Student: The target is Ribonuclease P protein component 1 from Nitrosopumilus maritimus.

Target sequence: MITADNITSHEFIGLNTEIVQSTNPQVIGLNGRIENETKSMFTINTENGMKSIAKSTSNWKFSIDSNDVIVEGSRIAKRPFDRIGGKA

Starting antibody Fv: VH: EVQLVESGGGLVQPGRSLRLSCTASGFTFRYSAMDWVRQAPGKGLEWVAEIATIGSFVHTEYAESVKGRFTISRDDSKSIVYLQMNSLRTEDTALYYCTRSNNLEGIIILGPYLDVWGKGTTVTVSS VL: DIQMTQSPSSVSASVGDRVTITCRASQSIYNKLNWYQQKPGKAPKLLIYKASNLESGVPSRFSGSGSGTDFTLTISSLQPEDFASYFCQQSRDYPKTFGGGTKVEME

Computed backbone of the complex, before any changes:
Amino acid sequence: MITADNITSHEFIGLNTEIVQSTNPQVIGLNGRIENETKSMFTINTENGMKSIAKSTSNWKFSIDSNDVIVEGSRIAKRPFDRIGGKA
Amino acid sequence: EVQLVESGGGLVQPGRSLRLSCTASGFTFRYSAMDWVRQAPGKGLEWVAEIATIGSFVHTEYAESVKGRFTISRDDSKSIVYLQMNSLRTEDTALYYCTRSNNLEGIIILGPYLDVWGKGTTVTVSS
Amino acid sequence: DIQMTQSPSSVSASVGDRVTITCRASQSIYNKLNWYQQKPGKAPKLLIYKASNLESGVPSRFSGSGSGTDFTLTISSLQPEDFASYFCQQSRDYPKTFGGGTKVEME
């Protein structure tokens, strides 16, 4: 079960997200379902097609445990496998 | 020990301005969301504003009754949160509490519970 | 905005009584309901978060239950220090809204 406490150690494929801040202002507000994830990238199914966005350049909003949570992208710039094993 | 100490309250006339300060200690201030909650004499609690930050990213929220008149801000180097109150009205008369929300590095939880409260500072707006 | 309707507005009770306070949300807030205690002249103090979790240091005679729209705070055996006002607060959505409060006073 994903929560604010474990989101940085969780798998993101299937979650909806929105970019709320970015070094590239053109992607702010871009949203959709995460379809694929690598160490550095999310691939997001948006209304304008699939987009691959670097995690660390943006702050990402998720709806988790019925709250909205904003996560600094640099905290999740790891492969899904490596992130799950990194929580103490 | 976690502490929040408010200051800056006083008696002011309608239409004037006042700035409240809240000094925080005993926790990593920059990781927390901070809120203002007010309580009119003999009345219940009303949430006023919230501020949370991740680096240079700033998230603020306001109650509709104060939007456009009040501004919440923070100085992480001094561990202080401020409430700038402009165009004050008699209905803004209240005891103003500084409060802390959950403390997570690199994460803002929108709408969290308020686990630490200061003792409040009184604002009286009257002619 | 999510309206929080808290009842009763006051209750007269004696030490040892079971006291039940209810809080109703105008739409589902899942388990995002918190309870605060406020003694006269003091700041509020968090009692219960996420409907049923006791904050550290809160006596076990306090309990919270409910989900969705209907929530209950129960004091199983009222003690002298429990005469106070109690407020529910939803933390699901902005603006964060409080119930109107319940004053628990000595009969």

Tutor: All structures and outcomes here are computed predictions, plausible but unconfirmed by experiment.

Student: Numbering each chain sequentially, what do VH F57Y, L104Y and I108V do with VL S91Q?

Tutor: The design ranks worse. In CDR-H2, VH Tyr57 keeps target Val20 and Ile70 but loses Gln21. In CDR-H3, VH Tyr104 trades packing against target Ala4 for a hydrogen bond to Asp5, while VH Val108 preserves the backbone bond to target Ile70. VL Gln91 loses a backbone bond to target Asn67. No single mutation can be blamed.

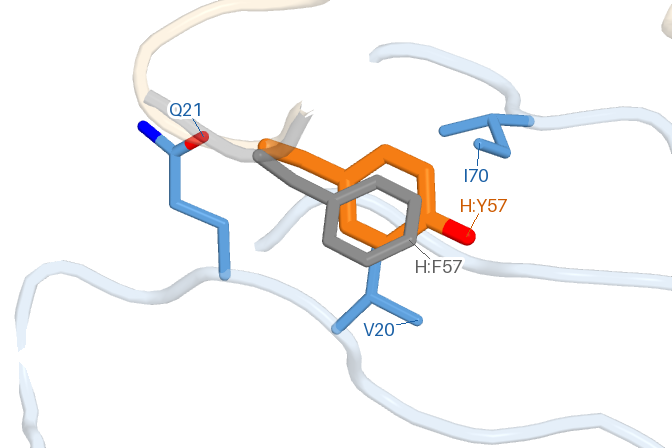
VH F57Y near target Val20, Gln21 and Ile70, with the old binder overlaid on the new pose (old side chain gray, new orange, target blue). Only one of the repeated predictions is pictured each time, with dashes for its possible hydrogen bonds; only those that persist from model to model count as bonds in the text.

Student: What about VH I54L and E105D with VL Y30K and K32Q?

Tutor: They are predicted to be tolerated, without gain, so the parent stays. VH Leu54 adds target Asn59 to its contacts with Ile70 and Glu72, and the shorter VH Asp105 still forms a salt bridge with target Arg75. In CDR-L1, VL Gln32 gives up the salt bridge to target Asp65, but VL Lys30 bonds to that residue's backbone, perhaps compensating.

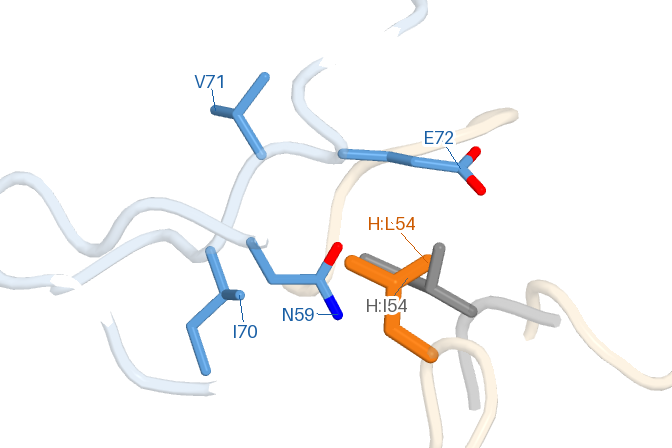
VH I54L beside target Asn59, Ile70, Val71 and Glu72.

Student: And VH F57Y with VL K50R?

Tutor: This pair comes out behind in the prediction. VH Tyr57 keeps the old packing and adds target Asn59, while VL Arg50 loses a marginal contact with target Asp65. The cost may lie elsewhere, since the salt bridge from VH Glu105 to target Arg75 disappears, along with hydrogen bonds to target Asp65 and Asn67.

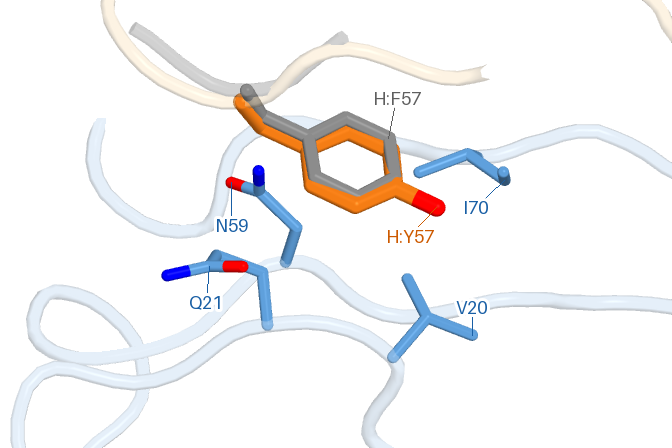
VH F57Y with target Val20, Gln21, Asn59 and Ile70.

Student: How do VH I54N, F57S and L104F fare with VL K50R?

Tutor: They rank far worse, and the binder cannot be placed reliably enough to read contacts. In the parent, VH Ile54 and Phe57 both lie against target Ile70. Small polar replacements plausibly strip away that hydrophobic cover, though the other two mutations may contribute.

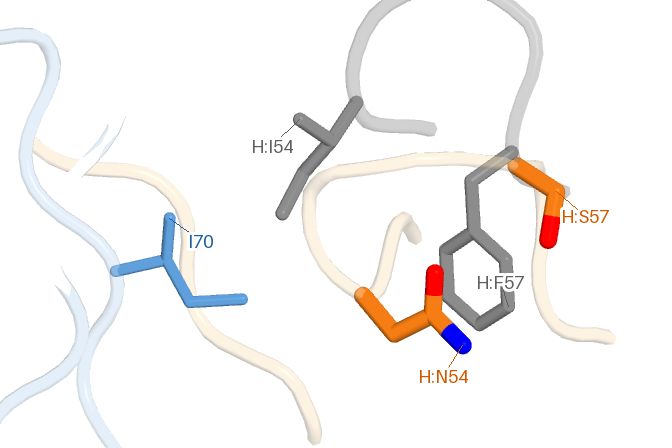
VH I54N and F57S near target Ile70, with the old binder overlaid on the new pose.

Student: What happens with VH E105G and I107G plus VL Y30S and R92K?

Tutor: The set is predicted to be very damaging and yields no trustworthy pose. The glycines remove the VH Glu105 charge that pairs with target Arg75 and the VH Ile107 side chain that meets target Val71. They may also loosen CDR-H3. Serine removes the VL Tyr30 ring that rests on target Ser66.

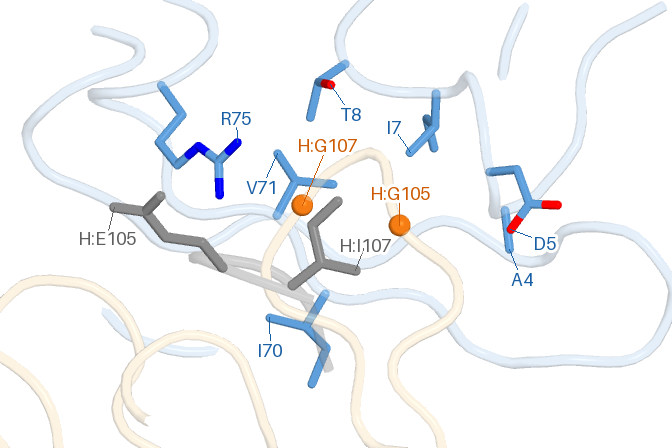
VH I107G and E105G amid target residues including Thr8, Val71 and Arg75.

Student: And VH I54L, L104F, G111N and D115E?

Tutor: This design ranks better and becomes the parent. VH Leu54 touches target Val71 as well as Ile70 and Glu72, and the larger VH Phe104 extends from target Ala4 to Asp5. VH Asn111 and Glu115 make no lasting contact. Broader packing may outweigh the lost salt bridge between VL Lys32 and target Asp65, but the credit belongs to the set.

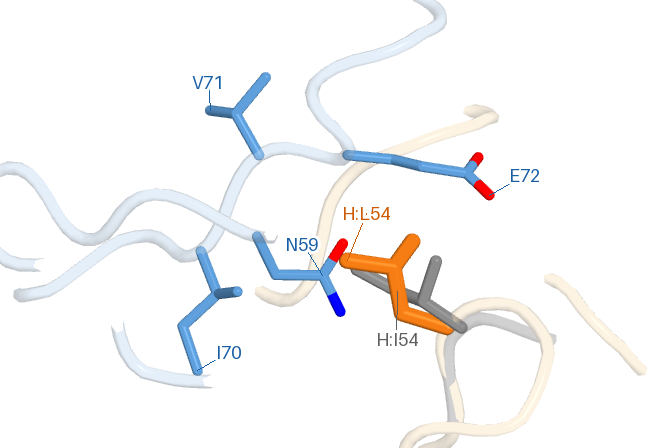
VH I54L against target Asn59, Ile70, Val71 and Glu72.

Student: From that parent, what do VH F104R, I108V and I109K do with VL K32Y?

Tutor: They rank worse. VH Arg104 bonds to the backbone of target Asp5 but brings a positive charge near target Arg75, whose salt bridge with VH Glu105 vanishes. VH Lys109 only grazes target Ala4, where isoleucine packs, so charge may suit this spot poorly. VH Val108 keeps its backbone bond, and VL Tyr32 bonds to target Asp65 but leaves Ser66.

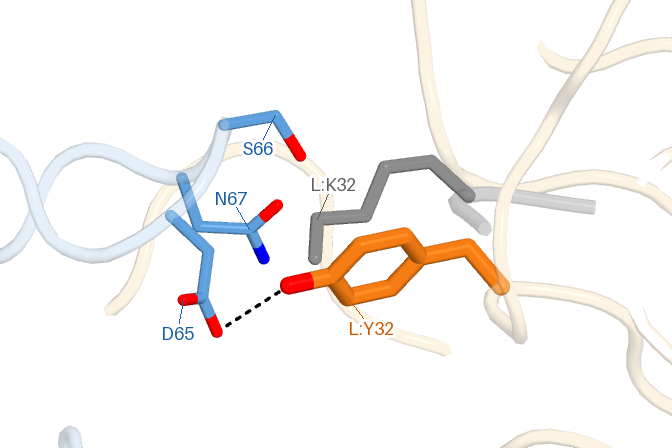
VL K32Y beside target Asp65, Ser66 and Asn67.

Student: What about VH G55Y, F104R, I107M and I109W?

Tutor: The prediction puts them far behind. Some new contacts look attractive: VH Arg104 forms a salt bridge with target Asp5, VH Met107 moves from target Thr8 to Val69 and Val71, and VH Trp109 covers target Ala4 and Asp5. However, VH Tyr55 finds no steady partner, and VH Leu54 loses target Ile70 and Val71. The added bulk may disturb the central fit.

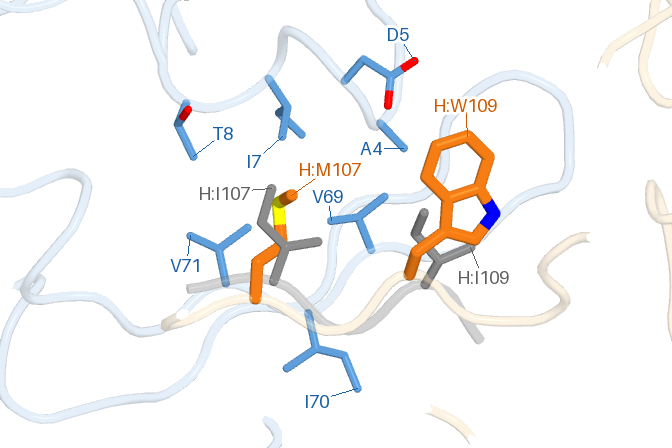
VH I107M and I109W near target residues including Ala4, Asp5, Thr8, Val69 and Val71.

Student: How does VH L54H with VL Y30S compare?

Tutor: It ranks far worse. VH His54 keeps leucine's packing partners and bonds to the backbone of target Ile70 and Glu72. Meanwhile, VH Gly106 loses its backbone bond to target Glu72, and VH Glu105 its salt bridge. Histidine may compete with CDR-H3 for this target strand. VL Ser30, like the tyrosine before it, only brushes target Ser66, but it could share the blame.

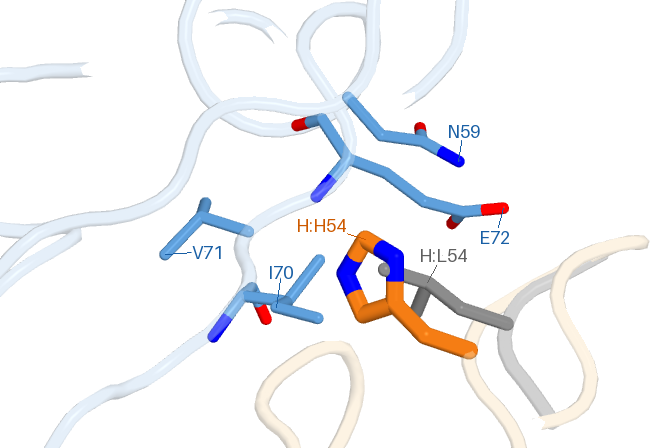
VH L54H with target Asn59, Ile70, Val71 and Glu72.

Student: And VH L114F with VL K32R, N53K and R92K?

Tutor: These are predicted to be strongly damaging. VL Arg32 still lies against target Ser66 and Asn67 but lacks lysine's bond to the Asp65 backbone. The other mutated residues make little or no contact. The salt bridge from VH Glu105 to target Arg75 is lost again, although the contacts hardly explain so large a drop.

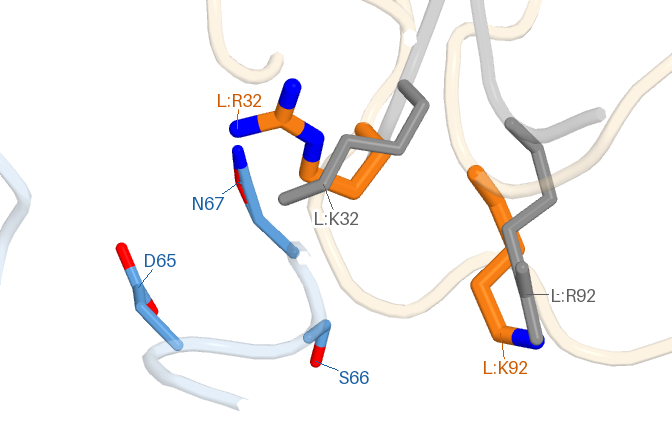
VL K32R and R92K near target Asp65, Ser66 and Asn67.

Student: What do VH F57V and E105Y do?

Tutor: They come out far behind in the prediction. VH Val57 touches target Gln21 and Asn59 but no longer Ile70. VH Tyr105 rests against target Arg75 and bonds to it through the backbone, yet cannot form a salt bridge. Either the lost hydrophobic reach or the lost charge could be responsible.

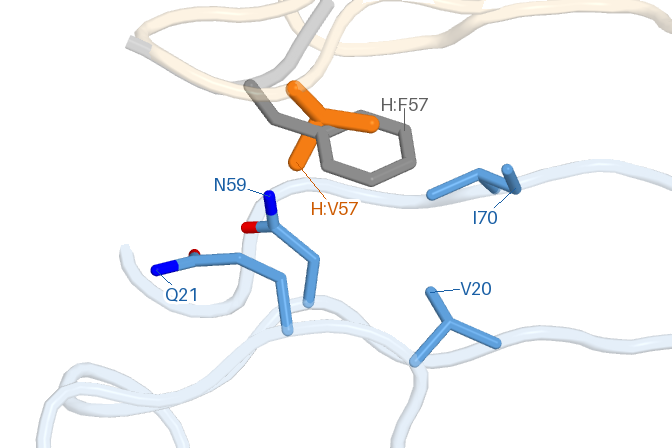
VH F57V beside target Val20, Gln21, Asn59 and Ile70.

Student: What about VH L54V with VL Y30N?

Tutor: The design ranks about level, and the parent stays. The shorter VH Val54 keeps target Glu72 but gives up Ile70 and Val71, which suggests that leucine's full reach is dispensable. VL Asn30 is as marginal to target Ser66 as the tyrosine it replaces.

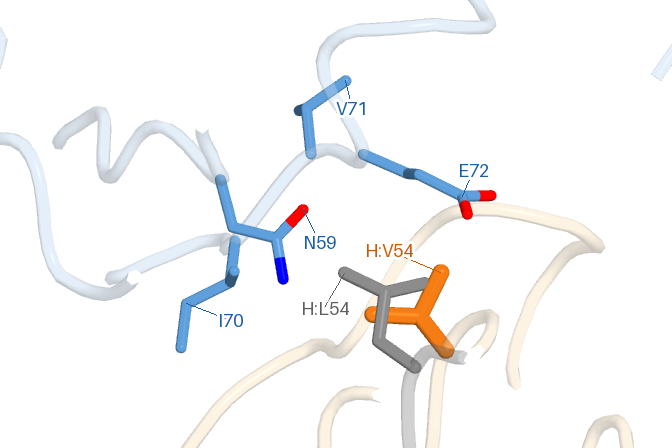
VH L54V near target Asn59, Ile70, Val71 and Glu72.

Student: And VH S56D with F104L?

Tutor: This ranks slightly better and becomes the parent. VH Asp56, like serine, just skims target Gln21, and VH Leu104 meets target Ala4 and Asp5 as phenylalanine does. VH Ile107 shifts from target Thr8 to Val71, but nothing clearly accounts for the small gain.

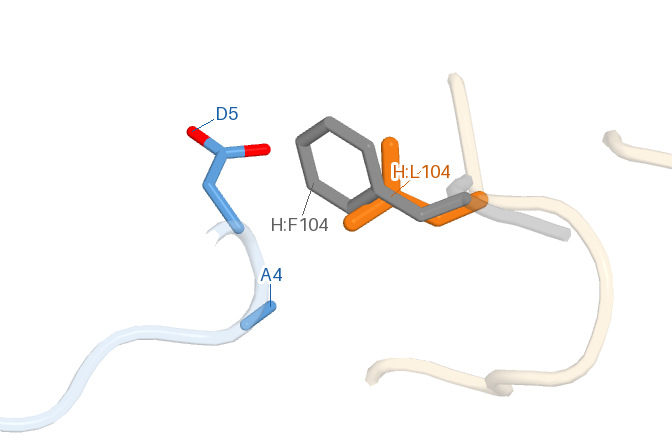
VH F104L beside target Ala4 and Asp5.

Student: What happens with VH D56S, L104F and P112L?

Tutor: The design comes out slightly ahead in the prediction and is carried forward. VH Ser56 now bonds to target Gln21, while VH Phe104 retains only a faint contact with target Asp5. VH Ile109 gains target Val69, and VL Lys32 regains its salt bridge with target Asp65. Two mutations undo the previous step, so VH P112L is the only difference from the earlier parent. VH Leu112 has no steady contact, so it may act through the shape of CDR-H3.

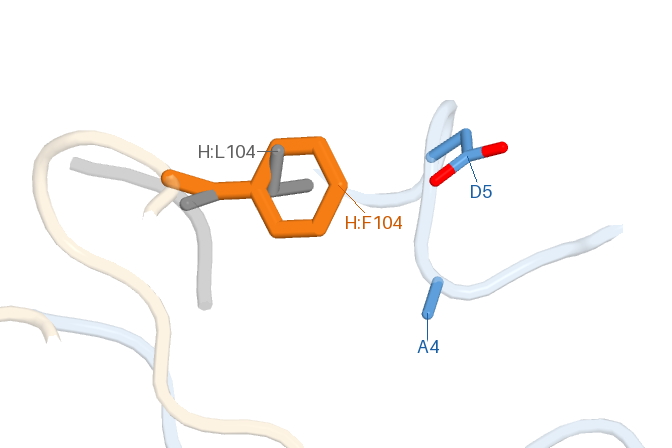
VH L104F beside target Ala4 and Asp5.

Student: How about VH S56D and Y113P?

Tutor: They probably rank worse, so the parent stays. VH Asp56 loses the hydrogen bond to target Gln21. Neither residue at VH 113 holds on to the target, but proline restricts the backbone, which might explain why VH Ile109 leaves target Ala4 and Asn67.

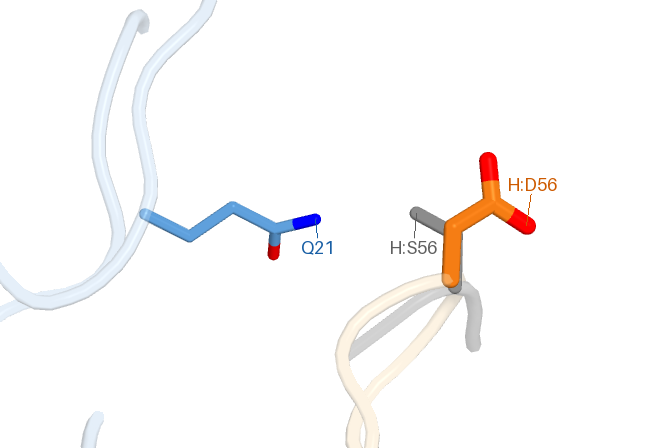
VH S56D near target Gln21, with the old binder overlaid on the new pose.

Student: And VH Y31G, A33S, S56D and N111G?

Tutor: They are predicted to be tolerated, with no gain, and are not kept. In CDR-H1, VH Gly31 loses tyrosine's bonds to target Glu72 and Arg75, and VH Ser33 stays out of contact. VH Asp56 touches target Gln21 without the hydrogen bond, and VH Gly111 drops a backbone bond to target Asn67. Renewed packing of VH Phe104 against target Ala4 and Asp5, and of VH Leu110 against target Ile70, may compensate.

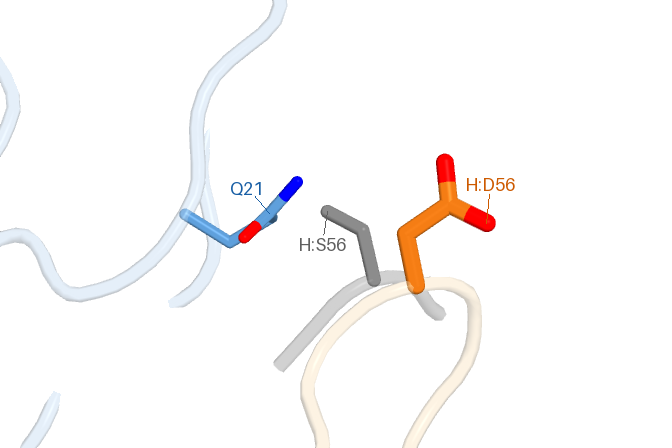
VH S56D beside target Gln21.

Student: Which design is best overall?

Tutor: The one carrying VH I54L, L104F, G111N, P112L and D115E, with VL unchanged. It ranks far better than the start, and its interface is predicted with moderate confidence.

Final sequence: VH: EVQLVESGGGLVQPGRSLRLSCTASGFTFRYSAMDWVRQAPGKGLEWVAEIATLGSFVHTEYAESVKGRFTISRDDSKSIVYLQMNSLRTEDTALYYCTRSNNFEGIIILNLYLEVWGKGTTVTVSS VL: DIQMTQSPSSVSASVGDRVTITCRASQSIYNKLNWYQQKPGKAPKLLIYKASNLESGVPSRFSGSGSGTDFTLTISSLQPEDFASYFCQQSRDYPKTFGGGTKVEME

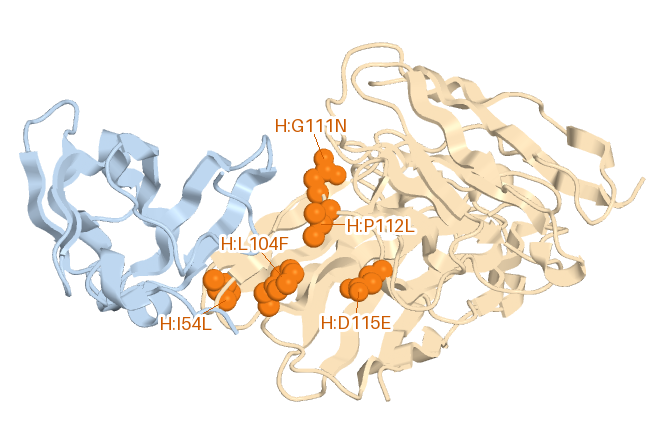
The whole final complex, with the target pale blue, the binder pale orange and side chains that differ from the start as orange spheres.

Student: What does this target want from a binder?

Tutor: The predictions favor a CDR-H3 that pairs with the target's strand, backbone to backbone, through VH Gly106, Ile108 and Leu110 against target Glu72, Ile70 and Asp68. Between them, medium-sized hydrophobic side chains seem to suit: VH Ile107 meets target Ile7 and Thr8, and VH Ile109 meets target Ala4 and Val69.

They also favor an acid at VH 105 facing target Arg75, since many losing designs lack that salt bridge. Around target Ile70, they favor an aliphatic residue at VH 54 and phenylalanine at VH 57. Leucine or phenylalanine serves at VH 104, and leucine edges out proline at VH 112. VL Lys32 complements target Asp65, although one design tolerates glutamine there.

The warnings come from combined mutations, so they are tentative. The predictions disfavor polar residues at VH 54, replacing VH Phe57, arginine at VH 104, uncharged residues at VH 105, glycine or methionine at VH 107, and charge or bulk at VH 109. Extra contacts seem to help little when the strand pairing or its surrounding packing is disturbed.